The target is ApaG, a small protein from the bacterium Acetobacter. Its site is an exposed β-sheet edge, flanked by hydrophobic patches and scattered charges.

Target sequence: MPDWPDSPPMSPDHDDALSELFASAPMYEAVTGDMRVCVQVFWLPEQSEPDEDVYCWVYRIRIENGGTAPIQLKERTWQITDGAGRTEYVHGEGVVGEQPVIRPQNGFDYTSGVSLTTAGGFMRGSYQMSNVNSGKRFDIAIPAFSLDSPFQFRQIH

Starting minibinder, 63 residues: QELRGSVRITIIPLADDDDDDDRRRRRRFWLLIEFYQSSSPDSDFAEILRLFRPLFRRARRLR

Co-folded model of the target and the binder:
Amino acid sequence: MPDWPDSPPMSPDHDDALSELFASAPMYEAVTGDMRVCVQVFWLPEQSEPDEDVYCWVYRIRIENGGTAPIQLKERTWQITDGAGRTEYVHGEGVVGEQPVIRPQNGFDYTSGVSLTTAGGFMRGSYQMSNVNSGKRFDIAIPAFSLDSPFQFRQIH
Amino acid sequence: QELRGSVRITIIPLADDDDDDDRRRRRRFWLLIEFYQSSSPDSDFAEILRLFRPLFRRARRLR
């Protein structure tokens, strides 16, 4: 009998387009000990309103635990800098009041969005982690990543 | 900061700078939307896209 699917499984057109967009997005990486943090960034033209100084991006983060102990994400710290050089800091408990535990040889993915009032900028930061077995606290780096848009260098044109 | 289910919304108000002509910008802000429903990163992406416009409109009305 056919092992032929009558057609490939049709995902919604939206999901295919999003996957393609992230496949072309720059990948940023930082390694801290046995932990790896990867970031991909995507410019959101339809959510942005350059005439109103609203510039939006989405970023996807994966945190990988290459060690042997379960690691809990306790807090996150962000440093956000816009195209005018203005820098703001955000610090707080893990993700939405939850503090996920990342098992050995496994990972945790999440997606977030940011809007700035300038056409470009960058973000960097750290996660405050705990080794679940020992209780030892440690920080891991979030790689610096650019928030780029087609409007960053309009004055040059 | 505001928590709504699996979403954390941070509104970062910006202080006025040396720009004399920014009265309509005196309540300028950045938004940070953190969505940590780990079961499906693609659905989190779609939710973030859907949330940006209403949240920006609401934050502007607080002026």

The binder's second strand pairs with the target's backbone at Thr111, Gly113 and Ser115, while its first strand and second helix cover the neighbouring surfaces. Every structure and binding outcome here comes from computation rather than experiment. Each mutant carries one substitution in the best binder so far, the incumbent, and is compared with it.

## Mutant 1: R8E

What does R8E, a charge reversal in the first strand, do?

Result: It is a predicted loss. Arg8 lies against target Arg76 and Val96 and hydrogen-bonds to the target's Glu93 backbone. Glutamate would relieve the charge repulsion, yet no reliable pose emerges, perhaps because its side chain cannot donate that bond.

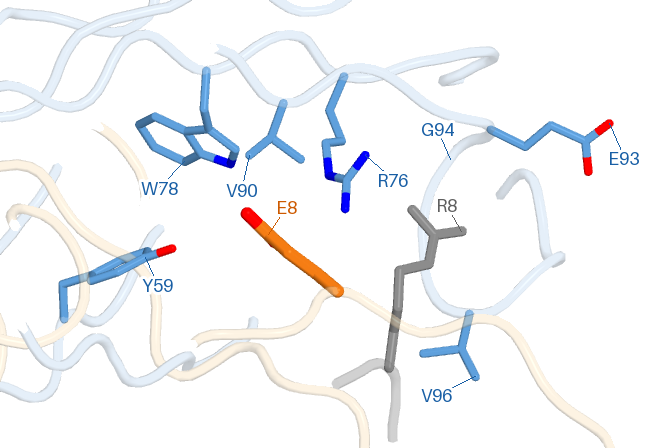
R8E is overlaid on the earlier pose, with the old side chain gray, the new one orange, and target residues, including Arg76 and Glu93, blue. These views use one predicted model apiece and draw its polar contacts as dashes; the description keeps to bonds found in a majority of the models.

## Mutant 2: L49T

How does L49T fare in the second helix?

Result: The modelled interaction gets weaker. Leu49 rests on target Leu44 and Gln47. The shorter, more polar threonine probably covers them poorly, and the binder's placement becomes uncertain.

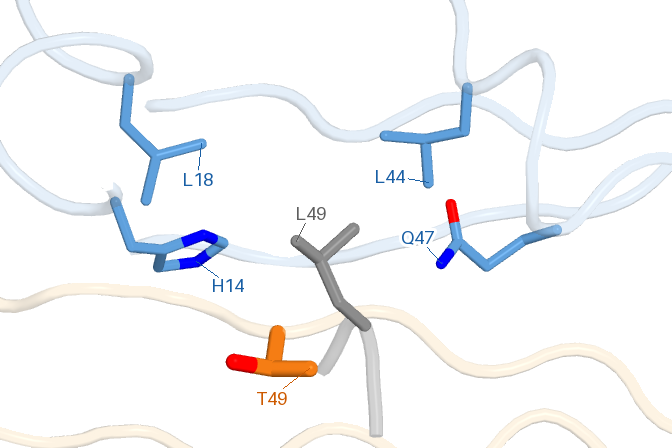
L49T is overlaid on the earlier pose beside target Leu44 and Gln47.

## Mutant 3: Y36M

What happens when Y36M trades a second-strand ring for a flexible chain?

Result: The prediction is about level, so the incumbent stays. Tyrosine touches target Val95 and Val96, and methionine touches Gly94, Val95 and Tyr110, apparently an even exchange.

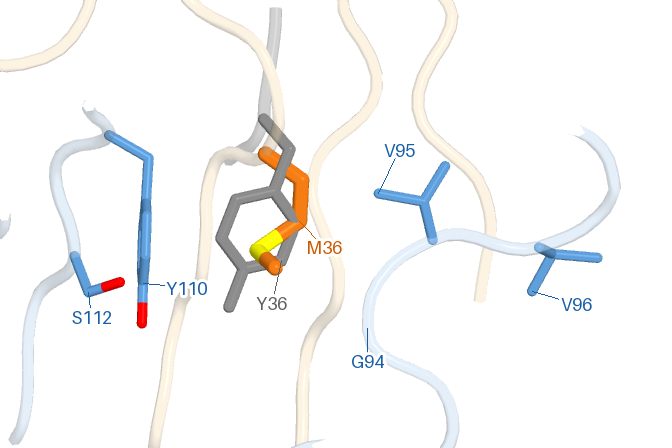
Y36M appears with target Gly94, Val95, Val96 and Tyr110.

## Mutant 4: W30F

What follows from W30F, a smaller aromatic in the second strand?

Result: This mutant is a poorer predicted binder. Trp30 spans target Ile80, Thr81, Asp82, Arg86, Glu88 and Leu116. Phenylalanine gives no dependable pose, likely because one ring covers too little of this patch.

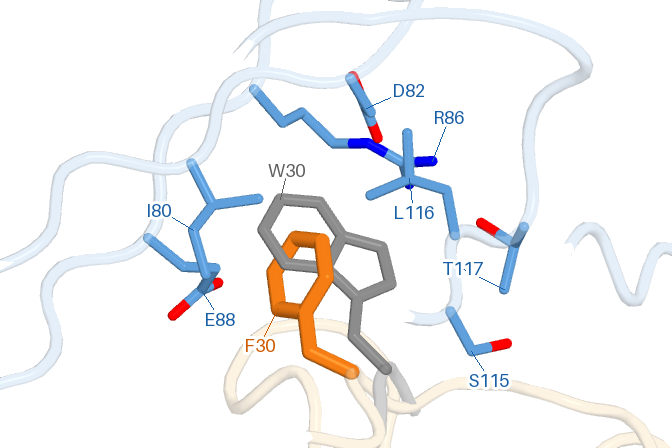
W30F is shown among target Ile80, Arg86 and Leu116.

## Mutant 5: Y36K

How does a positive charge, Y36K, affect the second strand?

Result: It comes out ahead in the prediction and becomes the incumbent. Lys36 keeps tyrosine's contact with target Val96 and adds a salt bridge to target Glu98, a plausible source of the gain. Elsewhere, binder Phe45 picks up target Phe42, and binder Arg8 bonds to the target's Gly94 backbone.

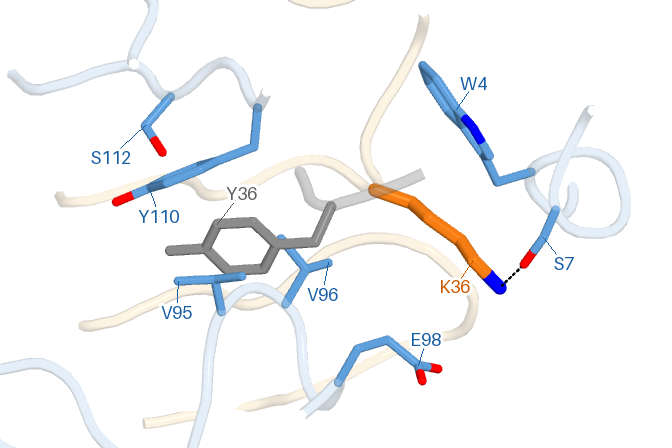
Y36K appears beside target Val95, Val96 and Glu98.

## Mutant 6: W30Y

What does W30Y, with its hydroxyl-bearing ring, do?

Result: The predicted loss is large, and the pose is unresolved. Tyrosine can donate a hydrogen bond as tryptophan does, but seemingly lacks the breadth to cover the patch around target Ile80 and Leu116.

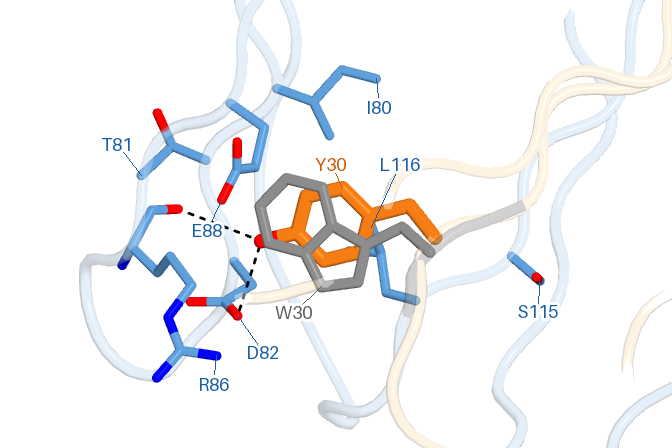
W30Y is drawn with target Ile80, Glu88 and Leu116.

## Mutant 7: W30F

How does W30F fare with binder Lys36 present?

Result: It falls far behind in the prediction, again without a settled pose. The salt bridge at the strand's other end apparently cannot compensate for tryptophan's packing.

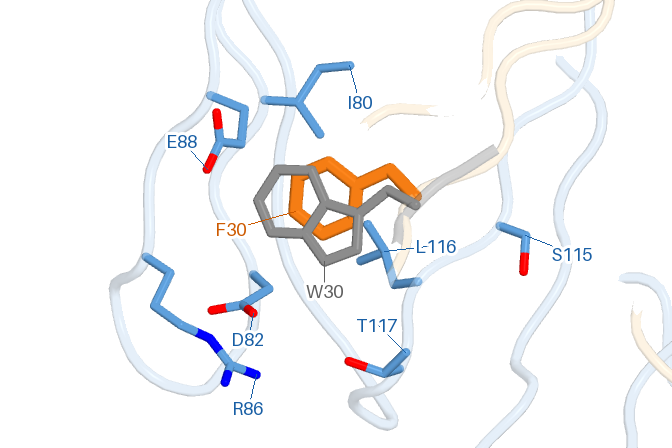
W30F appears near target Ile80, Asp82 and Arg86.

## Mutant 8: F52V

What does F52V, a smaller hydrophobe in the second helix, change?

Result: It is predicted to destabilize the complex. Phe52 nestles among target Leu44, Gln47, Cys56 and Gly113 through Ser115, whereas valine only grazes target Val58. The binder shifts and its Ile48 loses target Val58 and Ser112, suggesting that the ring seats the helix.

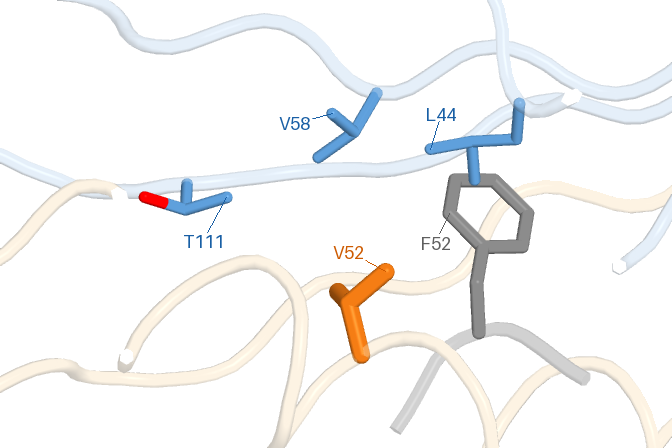
F52V is shown near target Leu44 and Val58, with the old binder overlaid on the new pose.

## Mutant 9: R8Q

What if R8Q makes binder position 8 neutral?

Result: The modelled interaction gets much weaker, with no trustworthy pose. Arg8 bonds to the backbone of target Glu93 and Gly94. Both glutamine and glutamate are shorter, so arginine's reach may matter more than its repulsion from target Arg76.

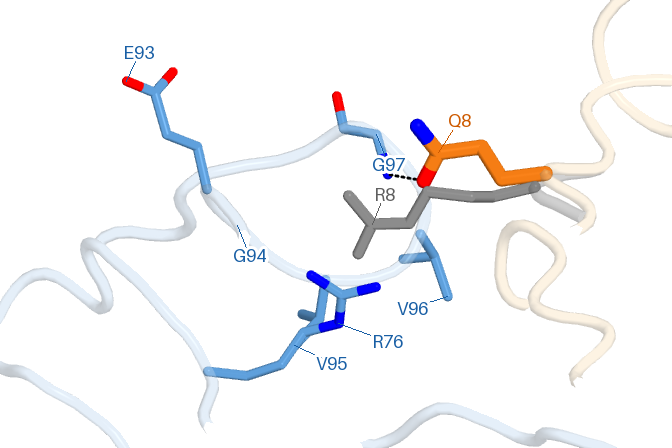
R8Q appears with target Arg76, Glu93 and Gly94.

## Mutant 10: E47V

How does E47V, which removes a second-helix charge, fare?

Result: It is a far poorer predicted binder, and its placement is uncertain. Glu47 has no lasting target contact, so contacts do not explain this. Valine's low helix propensity may contribute.

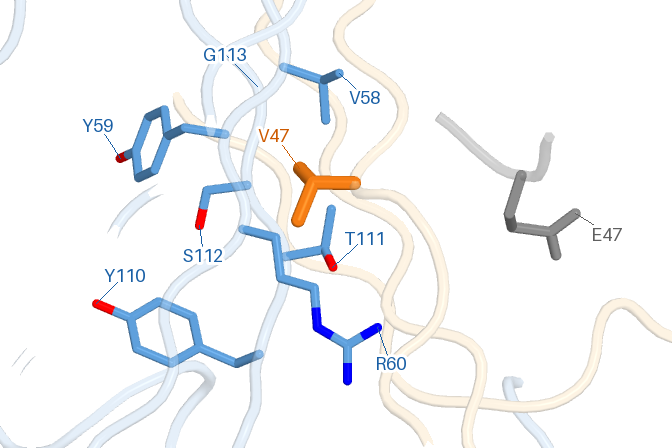
E47V is overlaid on the earlier pose near target Val58, Arg60 and Thr111.

## Mutant 11: K36I

What does K36I, a branched hydrophobe, do in the second strand?

Result: It brings a large predicted loss. Isoleucine touches target Val96 and Gly97 but forfeits lysine's salt bridge. The binder also moves, and its Phe35 loses backbone pairing with target Thr111, probably loosening the shared sheet.

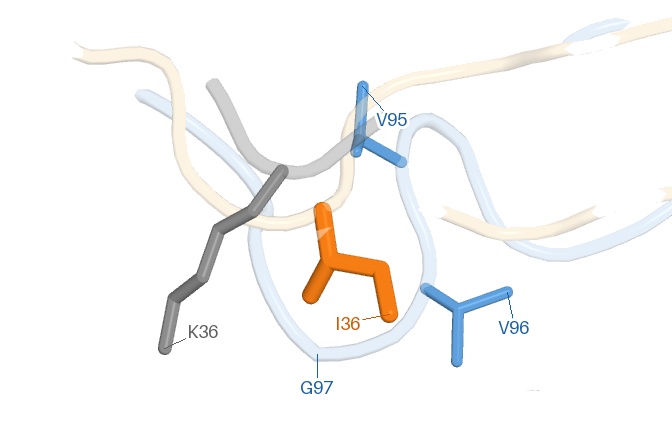
K36I is shown by target Val96 and Gly97, with the old binder overlaid on the new pose.

## Mutant 12: R27Y

What comes of R27Y in the first helix?

Result: The mutant comes out behind in the prediction. Neither arginine nor tyrosine holds a steady target contact, leaving the cause unclear.

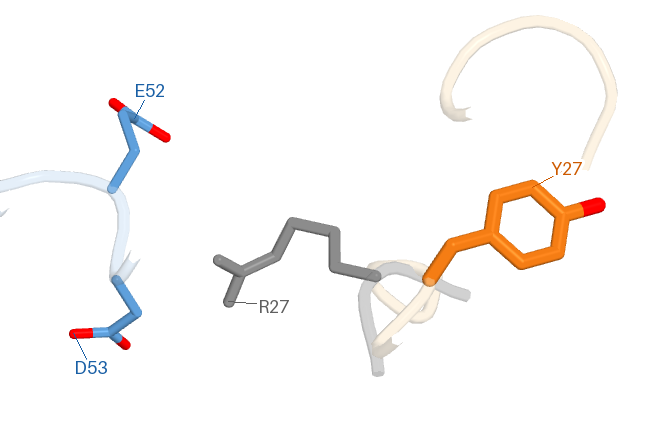
R27Y is drawn with target Glu52 and Asp53.

## Mutant 13: L14E

How does L14E, an acid in the loop after the first strand, fare?

Result: It is predicted to destabilize the complex greatly. Leu14 leans on target Arg86 and Thr117. Glutamate could in principle pair with that arginine, but no clear pose forms, suggesting that nonpolar packing matters more here.

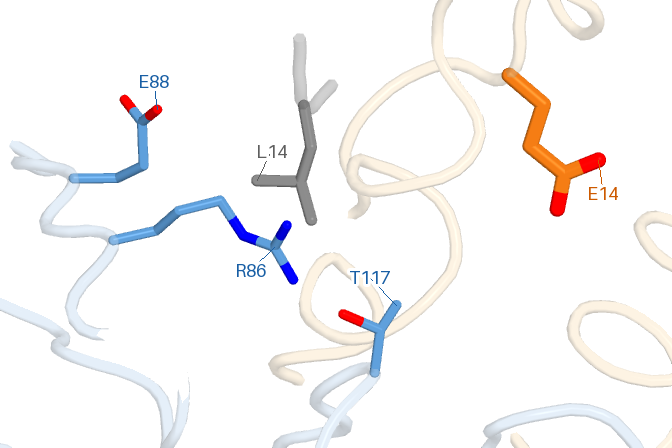
L14E is overlaid on the earlier pose beside target Arg86 and Thr117.

## Mutant 14: F29K

What does F29K do at the start of the second strand?

Result: Predicted binding is much poorer, with no reliable placement. Phe29 only brushes target Thr117, which explains little. Its ring may instead support the binder's own fold.

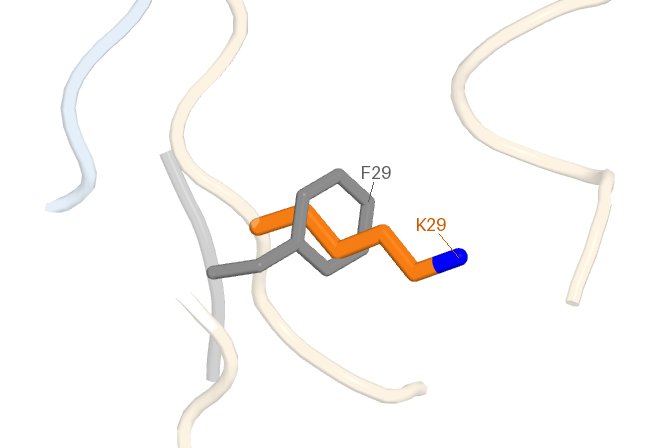
F29K is shown with no target residue close enough to draw.

## Mutant 15: F52Y

What happens when F52Y adds a hydroxyl in the second helix?

Result: The modelled interaction weakens sharply, and the pose is in doubt. The pocket around target Leu44, Cys56 and Val114 holds phenylalanine but may offer a hydroxyl neither room nor a partner.

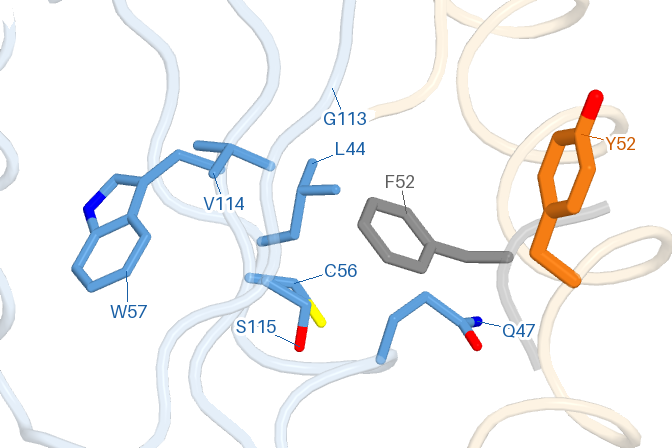
F52Y appears among target Leu44, Cys56 and Val114.

## Mutant 16: E34V

How does E34V, from acidic to nonpolar, affect the second strand?

Result: A large predicted loss follows. Glu34 forms a salt bridge with target Arg76 and touches target Val96. Valine suits strands but yields no convincing pose, probably for want of that charge pair.

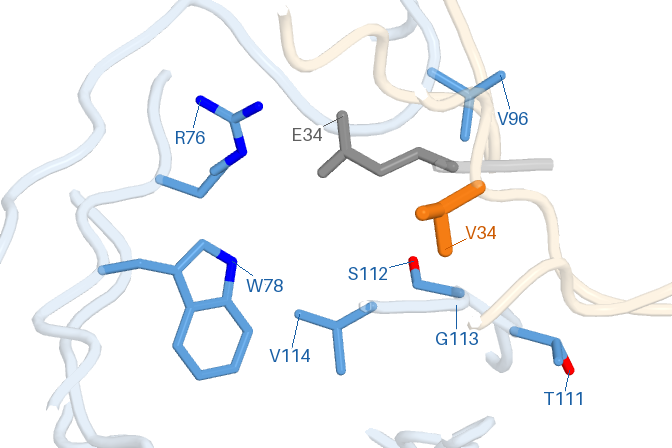
E34V is overlaid on the earlier pose near target Arg76 and Val96.

## Mutant 17: P13R

What does P13R do at the end of the first strand?

Result: It makes a poorer predicted binder. Pro13 just skims target Glu88, and arginine finds no steady partner. These contacts say little, though proline's rigidity may help shape the adjoining loop.

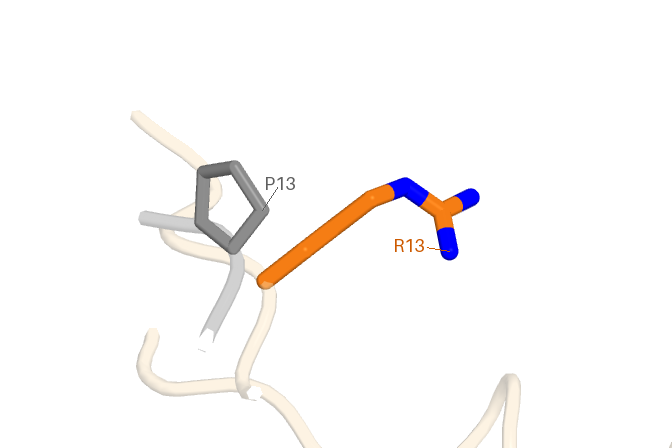
P13R appears with no target residue within drawing range.

## Mutant 18: S43A

What happens when S43A removes a hydroxyl from the second helix?

Result: The predicted gain is large, and this mutant becomes the incumbent. Neither side chain steadily touches the target, so the effect is probably indirect, perhaps through alanine's preference for helices. Binder Leu32 trades target Tyr59 for Ile80, and binder Glu34 bonds to the target's Val96 backbone. Binder Lys36 gains target Phe108 while losing its bridge to Glu98.

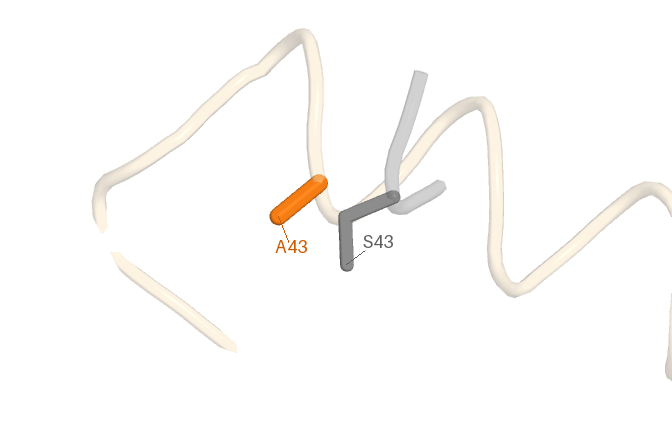
S43A is shown with no target residue near enough to include.

## Mutant 19: W30L

How does W30L, an aliphatic substitution in the second strand, fare?

Result: It lands far behind in the prediction, with no secure pose. Trp30 stretches from target Ile80 and Leu116 to Asp82, Arg86 and Glu88, and hydrophobicity alone seems unable to replace its broad ring system.

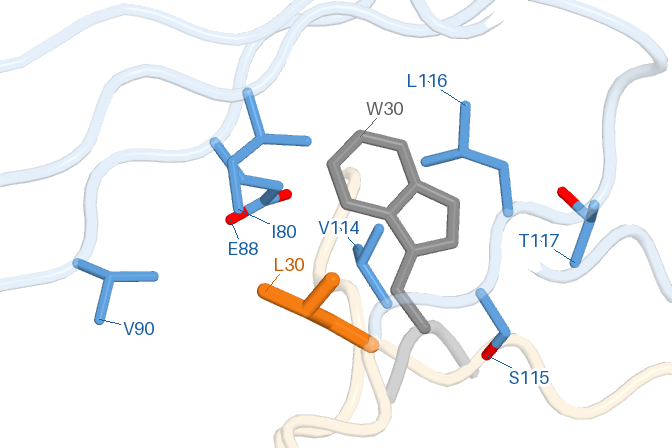
W30L appears with target Ile80, Glu88 and Leu116.

## What the predictions favor

The best design is mutant 18, which carries Y36K and S43A and is a far better predicted binder than the start.

Final sequence: QELRGSVRITIIPLADDDDDDDRRRRRRFWLLIEFKQSSSPDADFAEILRLFRPLFRRARRLR

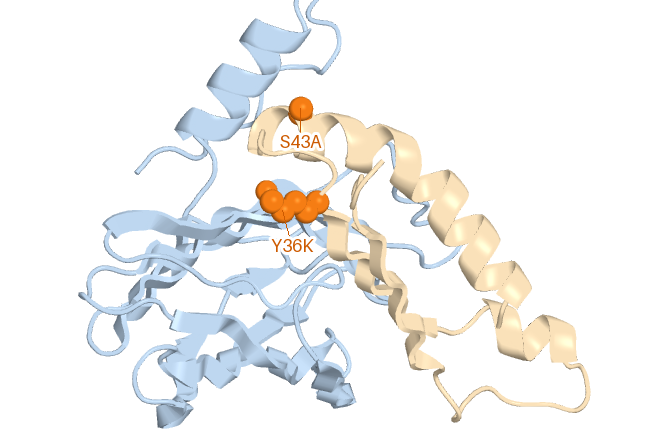
The final complex shows the target in pale blue, the binder in pale orange, and the Y36K and S43A side chains as orange spheres.

The predictions favor a binder strand that pairs with the target's edge from Thr111 to Ser115, anchored by two aromatics. Binder position 30 prefers tryptophan to every smaller residue tried, and position 52 prefers phenylalanine to valine or tyrosine. Leucines at 14 and 49 add nonpolar packing.

Among the binder's polar residues, the models favor Arg8 for reaching the target backbone and Glu34 for pairing with target Arg76. Lysine does best of those tried at 36, where it finally bridges to target Asp109 and lies against target Val96, Phe108 and Tyr110.

Positions with little or no target contact count too: the predictions prefer binder Ala43 and retaining Pro13, Arg27, Phe29 and Glu47. They argue against shrinking the anchors, making the hydrophobic contacts polar, or adding an acid merely because a target arginine is near.